User: The target is a DUF6877 domain-containing protein from Carnobacteriaceae.

Target sequence: MSYEKEIVKALENVPNDIALPVLMDINMRITGWIAGGGNPNDDYIKQQVRYAKNIGQKYGQQKKPLTAGKQSQ

Starting antibody Fv, with heavy (HC) and light (LC) chains each numbered sequentially: VH: EVQLQESGPSLVKPSQTLSLTCSVTGDSITSGYWNWIRKFPGNKLEYMGYILLRTFTYYNPSLESRISITRDTSKNQYYLQLNSVTTEDTATYFCARMTFSSELLYWGQGTTLTVSS VL: QAVVTQESALTTSPGETVTLTCRSSTGAVADGYSANWVQEKPDHLFTGLIGGISNRIPGVPARFSGSLIGDKAALTITGAQTEDEAIYFCALIHATGTVFGGGTKLTVL

Folding the sequences together gives this model.
């Protein structure tokens, strides 16, 4: 799975008001890394994926069928 | 291999709304940046905007009052809507995929749209 | 608003090395922008060549390379071929804005 797909997967259940600033920050970091001569396979790119996963774990909402009442996370 | 294909009308009258579809195969539009770019007569390219994630969009400030980019993930398509067109909007319109490292990897074939009365 | 400037036309011959440049009106290209090079052939066939200043997009021939020369982005074709006759656009890409240059028409005689 590409690092882009891993980042999207990690953030898919994160509310937009958290996910979008995180994605913009990650994009700026990756863009600057590549523009500075970095490689997509570098450990720095793996750190961005791990950062996205940590955000997903902290702020992600669990998938659950609605059977009664409200869903919250 | 990711492929992008533009579709829509080739002729629109002034003051109407231009609506185009980009059909994507070989990857899901839920990852990456999905862009609209146009080329005017005389070789001028203009970046129009992108859609990212669920509903996050960026629009070129010169178009912001008139442009809308939307998607339908079940069809793996994204859309351009440009309101209140004039003859200055006559161009070839391209959809394109951009990576999270800001690389324009894949372009559609383009669709030429003429605004004329 | 930034203006991105490229040579309007260049002529080269098969086997020669040619360099196209891309300059921003707002300063050095290196500062936070991804410089992209795209090739246009007839009819409206656009192909990405270089992204992130120097990263060759997969499938692009090795004769295409990207670099910085001073405050400009550069596309170098080492050993130009007749099929390299095309229009080459530079794009300076940032998450909050993208600006294209006017394109360079490369003739290979």
């Amino acid at each position: 799975m590409s690092y882009e797909k891993e980042i999207v997967k990690a953030l898919e259940n994160v509310p937009n008001d958290i996910a979008l600033p995180v994605l913009m920050d990650i994009n700026m970091r990756i863009t600057g890394w590549i523009a500075g001569g970095g490689n997509p396979n570098d450990d720095y790119i793996k750190q961005q994926v791990r950062y996205a996963k940590n955000i997903g774990q902290k702020y992600g909402q669990q998938k659950k069928p609605l059977t009664a009442g409200k869903q919250s996370q | 291999e990711v492929q992008l294909q533009e579709s829509g009308p080739s002729l629109v009258k002034p003051s109407q709304t231009l609506s185009l579809t980009c059909s994507v195969t070989g990857d899901s539009i839920t990852s990456g940046y999905w862009n609209w770019i146009r080329k005017f007569p005389g070789n001028k390219l203009e970046y129009m905007g992108y859609i990212l994630l669920r509903t996050f969009t960026y629009y070129n400030p010169s178009l912001e009052s008139r442009i809308s980019i939307t998607r339908d993930t079940s069809k793996n398509q994204y859309y351009l809507q440009l309101n209140s067109v004039t003859t200055e909007d006559t161009a070839t319109y391209f959809c394109a995929r951009m990576t999270f490292s800001s690389e324009l990897l894949y372009w559609g074939q383009g669709t030429t749209l003429t605004v004329s009365s | 608003q930034a203006v991105v400037t490229q040579e309007s036309a260049l002529t080269t011959s098969p086997g020669e090395t040619v360099t196209l440049t891309c300059r921003s009106s707002t300063g050095a290209v290196a500062d936070g922008y991804s410089a992209n090079w795209v090739q246009e052939k007839p009819d409206h066939l656009f192909t990405g060549l270089i992204g992130g200043i120097s990263n060759r997009i997969p499938g692009v021939p090795a004769r295409f390379s990207g670099s910085l020369i001073g405050d400009k982005a550069a596309l170098t074709i080492t050993g130009a071929q007749t099929e390299d006759e095309a229009i080459y656009f530079c794009a300076l890409i940032h998450a909050t804005g993208t600006v294209f240059g006017g394109g360079t028409k490369l003739t290979v005689l």

Expert: All structures and binding effects here are computed predictions, not experimental findings.

User: What happens with HC Arg97 to Lys and LC Tyr33 to Met?

Expert: The pair is predicted to be harmless but no help, so the start remains the running best. Lys97, in CDR-H3, keeps the positive charge but not arginine's salt bridge with target Glu4. In CDR-L1, Tyr33 only grazes target Ala35, and Met33 makes no lasting contact. HC Arg54 also loses its hydrogen bond to target Asn16. The contacts don't explain why these losses cost so little.

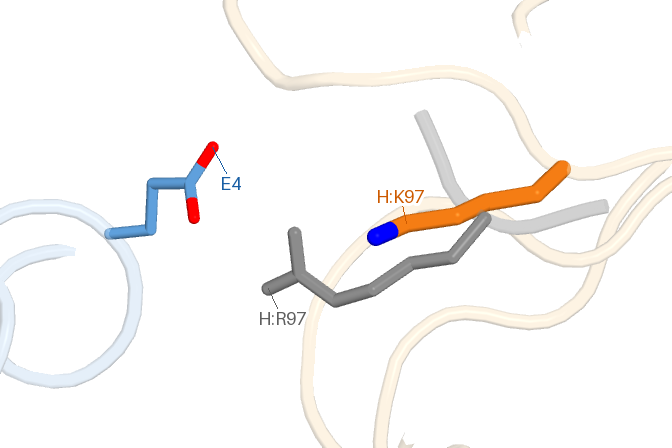
HC Arg97 to Lys beside target Glu4, with the old side chain gray, the new one orange and the target blue. Each close-up shows one of several predicted models, with close polar atoms joined by dashes; a bond that most other predictions lack is treated as absent in the text.

User: And HC Tyr33 to Leu with HC Ser101 to Gln?

Expert: This mutant is predicted to impair binding. Tyr33, in CDR-H1, hydrogen-bonds to target Asn27, which a leucine side chain cannot do. Ser101, in CDR-H3, rests against target Ile34, where glutamine may be too long. The mutant has no reliable pose, so both explanations are tentative.

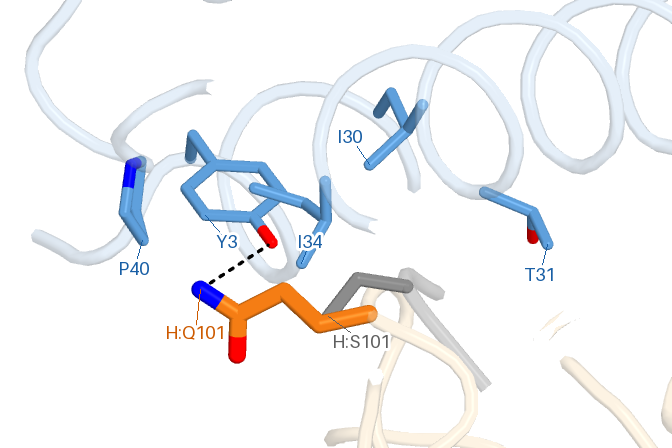
HC Ser101 to Gln with target Tyr3, Ile30, Thr31 and Ile34.

User: What about LC Ser34 to Glu and LC Ala95 to Pro?

Expert: They are inferior by the score, and the model cannot place the antibody with confidence. Beforehand, Ser34 in CDR-L1 just brushes target Thr31, and Ala95 in CDR-L3 has no stable contact. With so little to lose directly, the added charge or proline's constraint on the loop may be responsible.

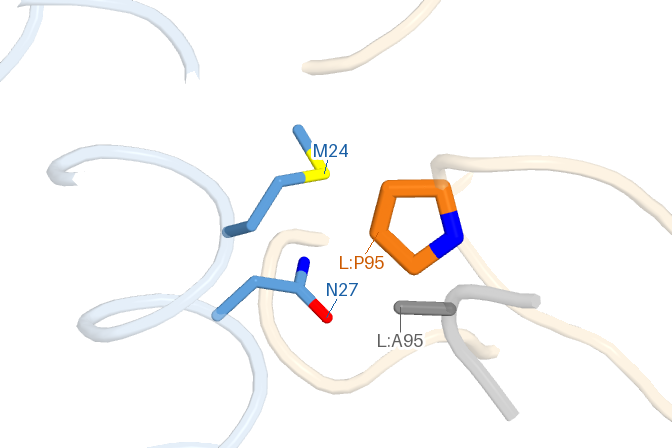
LC Ala95 to Pro near target Met24 and Asn27.

User: How do HC Thr99 to Asn and HC Leu104 to Thr fare?

Expert: They are predicted to be very harmful, and no dependable pose emerges. In the running best, Thr99 hardly reaches target Glu4 and Leu104 makes no steady contact. Both lie in CDR-H3, so these more polar replacements may unsettle the loop itself.

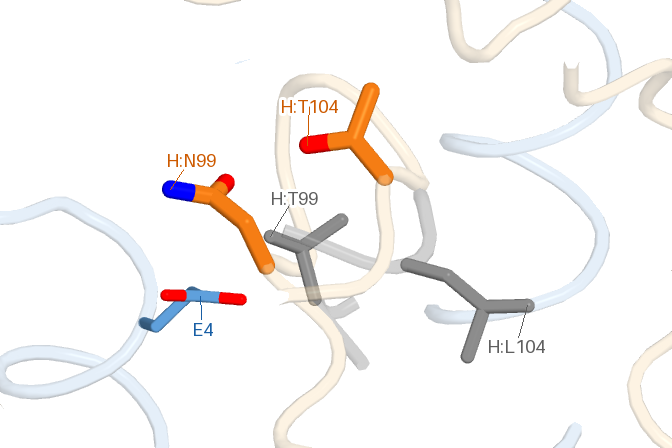
HC Thr99 to Asn and HC Leu104 to Thr near target Glu4, with the mutant laid onto the earlier pose.

User: What comes of HC Ser31 to Gln with HC Glu103 to Leu?

Expert: The combination is predicted to impair binding. Ser31 in CDR-H1 lightly touches target Lys5 and Val8, while Glu103 in CDR-H3 skims target Ile34. Leucine might seem a good neighbor for isoleucine, but the mutant's placement is too uncertain to show new contacts or a cause.

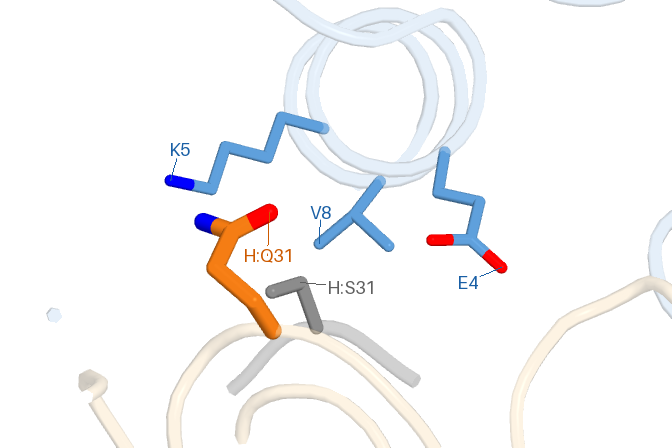
HC Ser31 to Gln with target Glu4, Lys5 and Val8.

User: And HC Asp27 to Ile with LC Ala95 to Ile?

Expert: Predicted binding is about unchanged, and the start is still the running best. Removing the charge of Asp27, in CDR-H1, ends its salt bridge with target Lys5. LC Ile95 reaches target Met24, a hydrophobic contact that alanine lacks, while LC Ile53 loses its packing on target Ala35. The gain and losses may cancel.

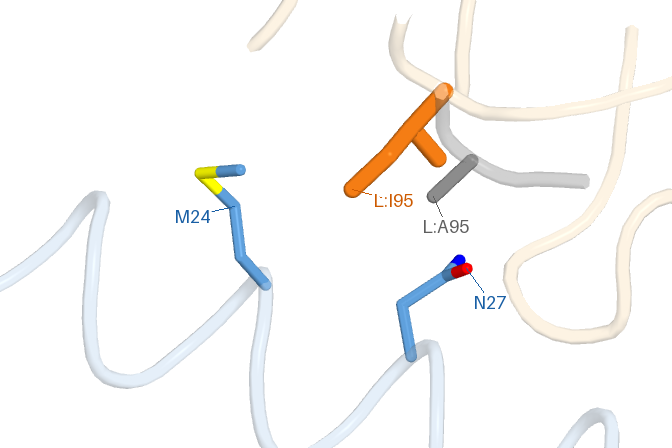
LC Ala95 to Ile beside target Met24 and Asn27.

User: What do HC Thr99 to Tyr and LC Tyr33 to Trp do?

Expert: They are predicted to improve binding greatly, and this mutant becomes the running best. Tyr99 packs against target Glu4, which threonine scarcely reaches, plausibly because a ring can cover more of glutamate's side chain. HC Ser102 also gains packing on target Thr31. LC Trp33 has no steady target contact, but an indirect contribution is possible, so the credit belongs to the pair.

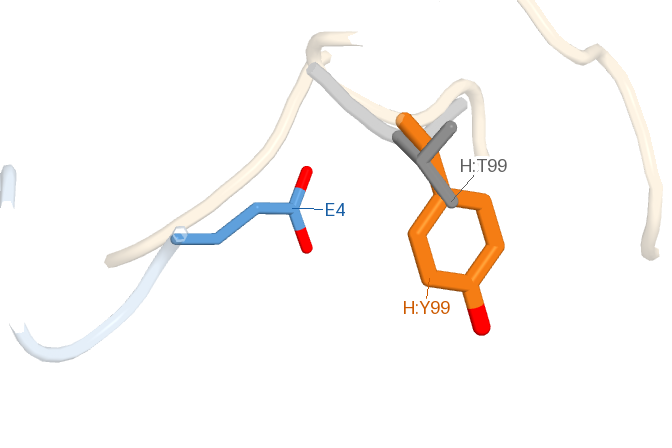
HC Thr99 to Tyr beside target Glu4.

User: What about HC Leu53 to Phe with HC Phe100 to Leu?

Expert: This mutant is superior by the score, and both mutations carry forward. In CDR-H2, Leu53 packs only on target Val8, whereas Phe53 spreads across Val8, Leu11, Glu12, Ala19 and Leu23, a largely hydrophobic patch suited to a broad ring. In CDR-H3, Leu100 gives up target Val8 and Leu23 but keeps Glu4 and Ile7. Its backbone still bonds to target Glu4, and now to Asn27 instead of Thr31.

One ring appears to take over the patch the other vacates. That may outweigh the lost packing of HC Ser31 on target Lys5 and HC Tyr99 on target Glu4, and the lost bond from HC Arg54 to the target's Leu11 backbone.

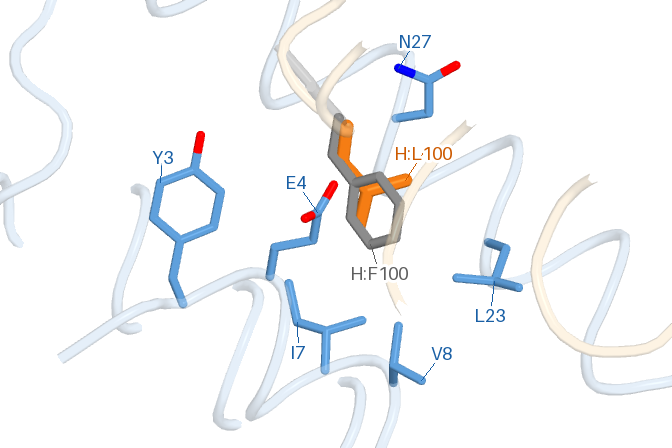
HC Phe100 to Leu among target Tyr3, Glu4, Ile7, Val8, Leu23 and Asn27.

User: How about HC Gly32 to Tyr and HC Leu100 to Gly?

Expert: The pair is predicted to be very harmful. The antibody adopts a different pose, with Gly100 only skimming target Leu20, Pro21 and Met24, and leucine's packing and backbone bonds gone. In CDR-H1, Gly32 lies lightly against target Glu4 and Val8, but Tyr32 merely brushes Met24. Losing a hydrophobic anchor, crowding a tight spot, or both could explain the move.

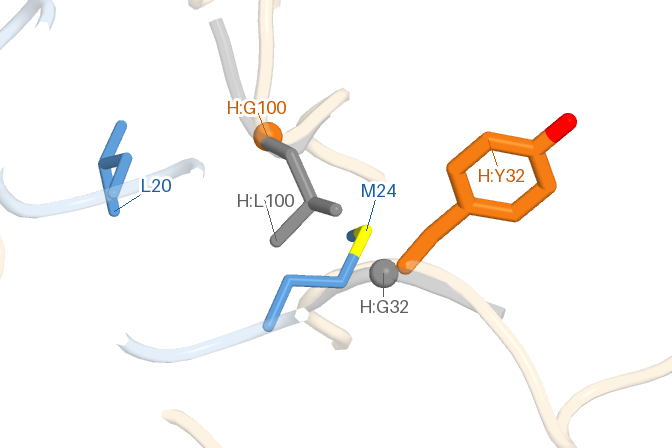
HC Leu100 to Gly and HC Gly32 to Tyr near target Leu20 and Met24, with the old binder laid onto the new pose.

User: And HC Phe56 to Lys with HC Ser101 to Ala?

Expert: That mutant is far inferior by the score. Phe56, in CDR-H2, packs on target Asn16 and Leu20. In a shifted pose, Lys56 instead lies against target Glu12 and hydrogen-bonds to Asn16 and the Val14 backbone. Ala101 packs on target Leu23, replacing serine's faint contacts around Ile30 and Thr31.

HC Leu52, Tyr99 and Leu100 gain packing, but HC Tyr33 loses its hold on target Asn27, and HC Phe53 loses target Leu11. The new contacts seem a poor trade for the aromatic ones.

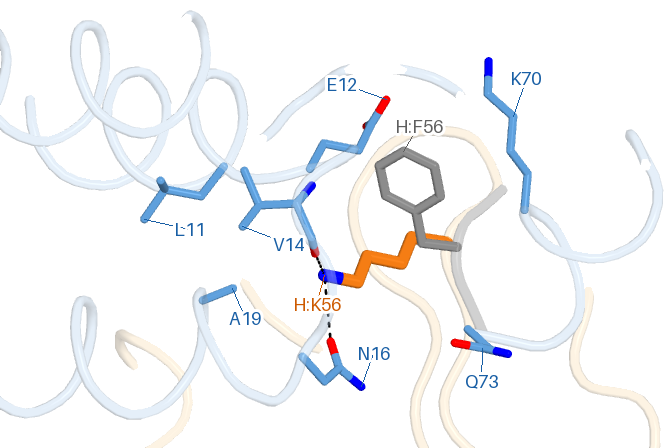
HC Phe56 to Lys near target Glu12, Val14 and Asn16, with the old binder laid onto the new pose.

User: What happens with HC Leu52 to Val and HC Leu100 to Ile?

Expert: These are predicted to be helpful and give a new running best. In CDR-H2, Val52 packs on target Leu23, where leucine only grazes Met24. Ile100 keeps the backbone bonds to target Glu4 and Asn27 and the packing on Glu4 and Ile7, and adds packing on Tyr3 and Asn27. HC Ser31 regains target Lys5, though HC Tyr33 loses its hydrogen bond to target Asn27. Both new side chains branch close to the backbone, which may fit these helical surfaces more snugly.

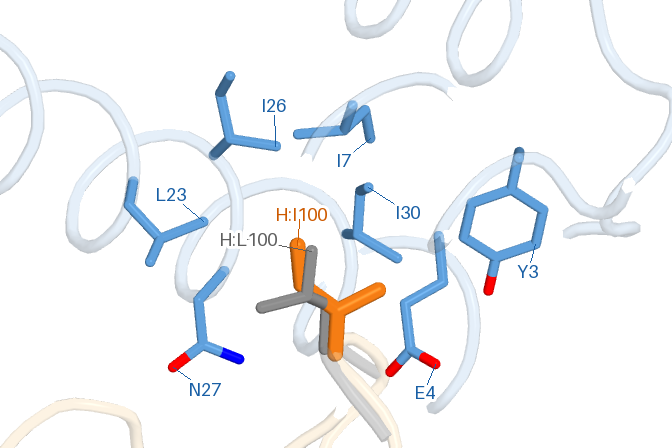
HC Leu100 to Ile among target Tyr3, Glu4, Ile7 and Asn27.

User: What about HC Arg97 to Leu with HC Ser101 to Ile?

Expert: They are predicted to impair binding severely, leaving no trustworthy pose. Leucine cannot form arginine's salt bridge with target Glu4, and isoleucine adds bulk where Ser101 lightly touches target Tyr3, Ile30, Thr31 and Ile34. The earlier Lys97 mutant loses that bridge without penalty, so losing the charge itself, or changing position 101, may matter more.

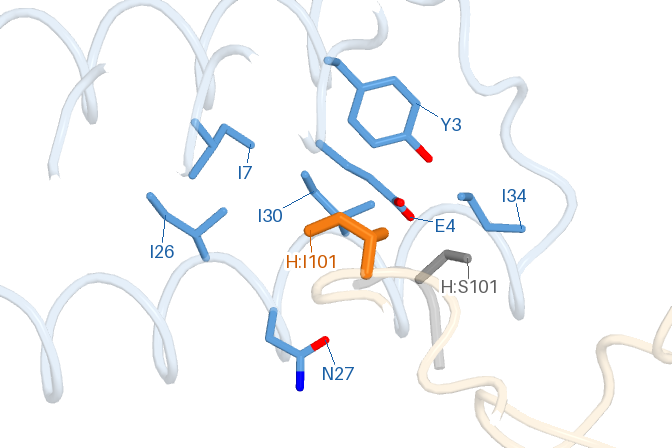
HC Ser101 to Ile with target Tyr3, Asn27, Ile30 and Ile34.

User: And HC Ile100 to Leu with LC Trp33 to Leu?

Expert: The mutant is inferior by the score. Leu100 keeps the backbone bonds but trades target Tyr3 for Leu23. LC Leu33 grazes target Thr31 and Ala35, whereas tryptophan grazes only Ala35. HC Tyr33 even gains packing on target Met24 and a bond to Asn27. Losing Tyr3 or tryptophan's bulk could matter, but the contacts don't settle it.

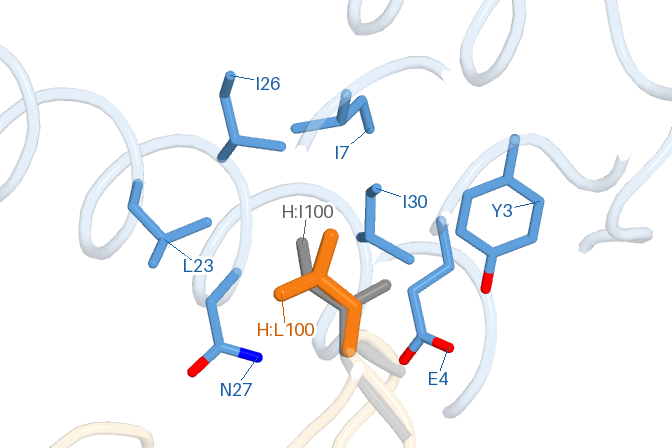
HC Ile100 to Leu among target Tyr3, Glu4, Ile7, Leu23 and Asn27.

User: How do HC Ile100 to Phe and LC Ile53 to Thr fare?

Expert: Together they are predicted to be harmful. Phe100 keeps the backbone bonds but swaps packing on target Tyr3 and Asn27 for Val8 and Leu23, the patch HC Phe53 covers in the running best. In CDR-L2, the smaller, more polar Thr53 retains little of isoleucine's packing on target Ala35. Either change could outweigh the packing gained by HC Ser31 and Tyr99 on target Glu4 and HC Tyr33 on target Met24.

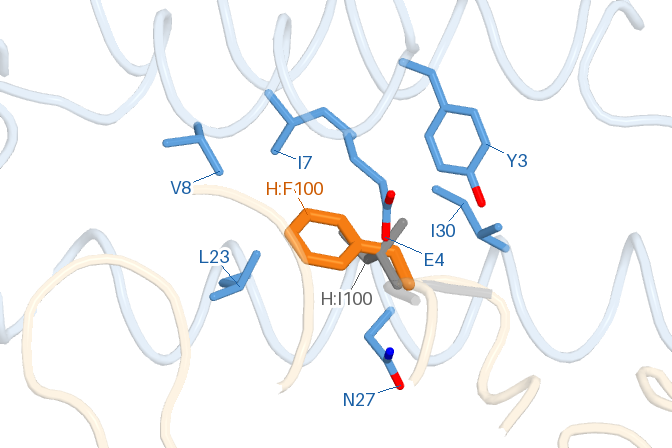
HC Ile100 to Phe among target Tyr3, Glu4, Ile7, Val8, Leu23 and Asn27.

User: What comes of HC Ser31 to Ile with LC Ser34 to Leu?

Expert: This pair is predicted to impair binding. Ile31 adds target Glu4 to serine's packing on Lys5 and Val8, and LC Leu34 packs on target Ile34 and Ala35, where serine only brushes Thr31 and Ala35. However, HC Asp27 loses its salt bridge with target Lys5. Hydrophobic bulk may sit poorly beside these charged residues.

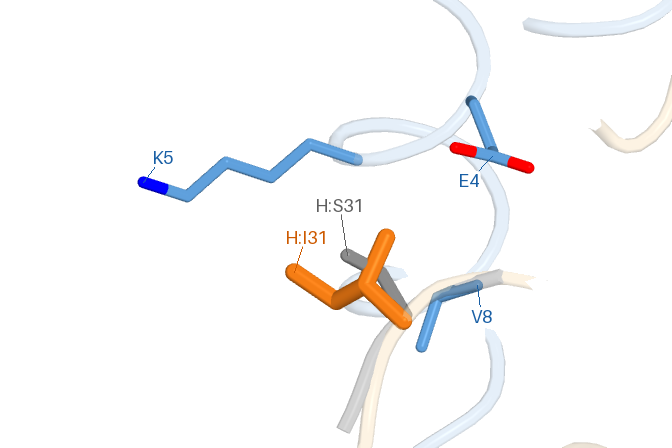
HC Ser31 to Ile beside target Glu4, Lys5 and Val8.

User: And HC Ser31 to Leu with LC Ala95 to Ile?

Expert: The result is inferior by the score. Leu31 packs on target Lys5 and Val8, as serine does. LC Ile95 extends alanine's contact with target Met28 to Met24 and Asn27, and the HC Ser101 backbone gains a bond to target Thr31. These gains don't explain the decline. Since Ile95 also appears in a neutral mutant, and every Ser31 replacement appears in a losing one, suspicion leans toward position 31.

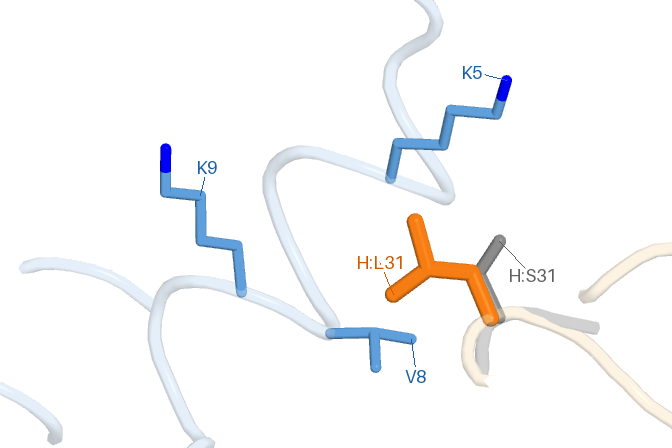
HC Ser31 to Leu beside target Lys5, Val8 and Lys9.

User: Which design is best overall?

Expert: It is the one carrying HC Leu52 to Val, Leu53 to Phe, Thr99 to Tyr and Phe100 to Ile, plus LC Tyr33 to Trp. It is predicted to improve binding greatly over the start, with a confidently modelled interface.

Final sequence: VH: EVQLQESGPSLVKPSQTLSLTCSVTGDSITSGYWNWIRKFPGNKLEYMGYIVFRTFTYYNPSLESRISITRDTSKNQYYLQLNSVTTEDTATYFCARMYISSELLYWGQGTTLTVSS VL: QAVVTQESALTTSPGETVTLTCRSSTGAVADGWSANWVQEKPDHLFTGLIGGISNRIPGVPARFSGSLIGDKAALTITGAQTEDEAIYFCALIHATGTVFGGGTKLTVL

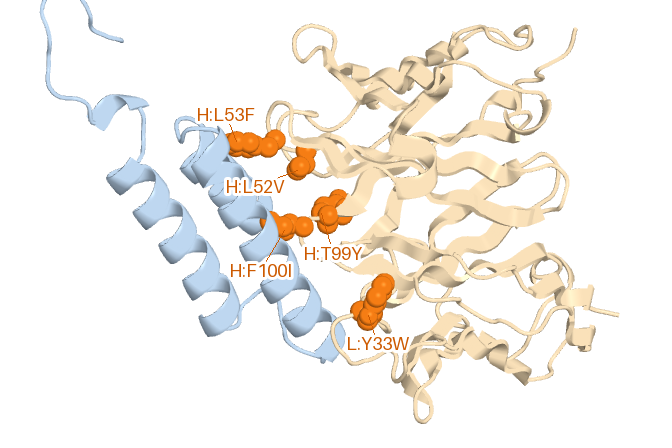
The final complex, with the target pale blue, the binder pale orange and the side chains that differ from the start as orange spheres.

User: What does this target want from a binder?

Expert: The predictions favor hydrophobic side chains shaped to its helices: an aromatic ring at HC 53 over target Val8, Leu11, Ala19 and Leu23, valine at HC 52 against Leu23, and phenylalanine at HC 56 on Leu20. At HC 100 they favor isoleucine against target Tyr3, Glu4, Ile7 and Asn27, with backbone bonds to Glu4 and Asn27. HC Tyr99 and LC Trp33 are favored together, though neither keeps a firm contact in the final model.

Around this core, HC Asp27 and Arg97 pair with target Lys5 and Glu4, and HC Arg54 bonds to target Asn16 and the Glu12 and Val14 backbone. HC Ser102 bonds to target Asn27 and Thr31, while HC Tyr33 packs on Asn27. LC Ile53 and Ala95 cover target Ala35 and Met28.

The predictions disfavor replacing the small HC Ser31, Gly32 and Ser101 or LC Ser34, stripping the side chain from HC 100, putting lysine at HC 56, and making HC 99 and 104 more polar. Because all mutations come in pairs, each single-position preference is an inference, and added contacts alone do not ensure better predicted binding.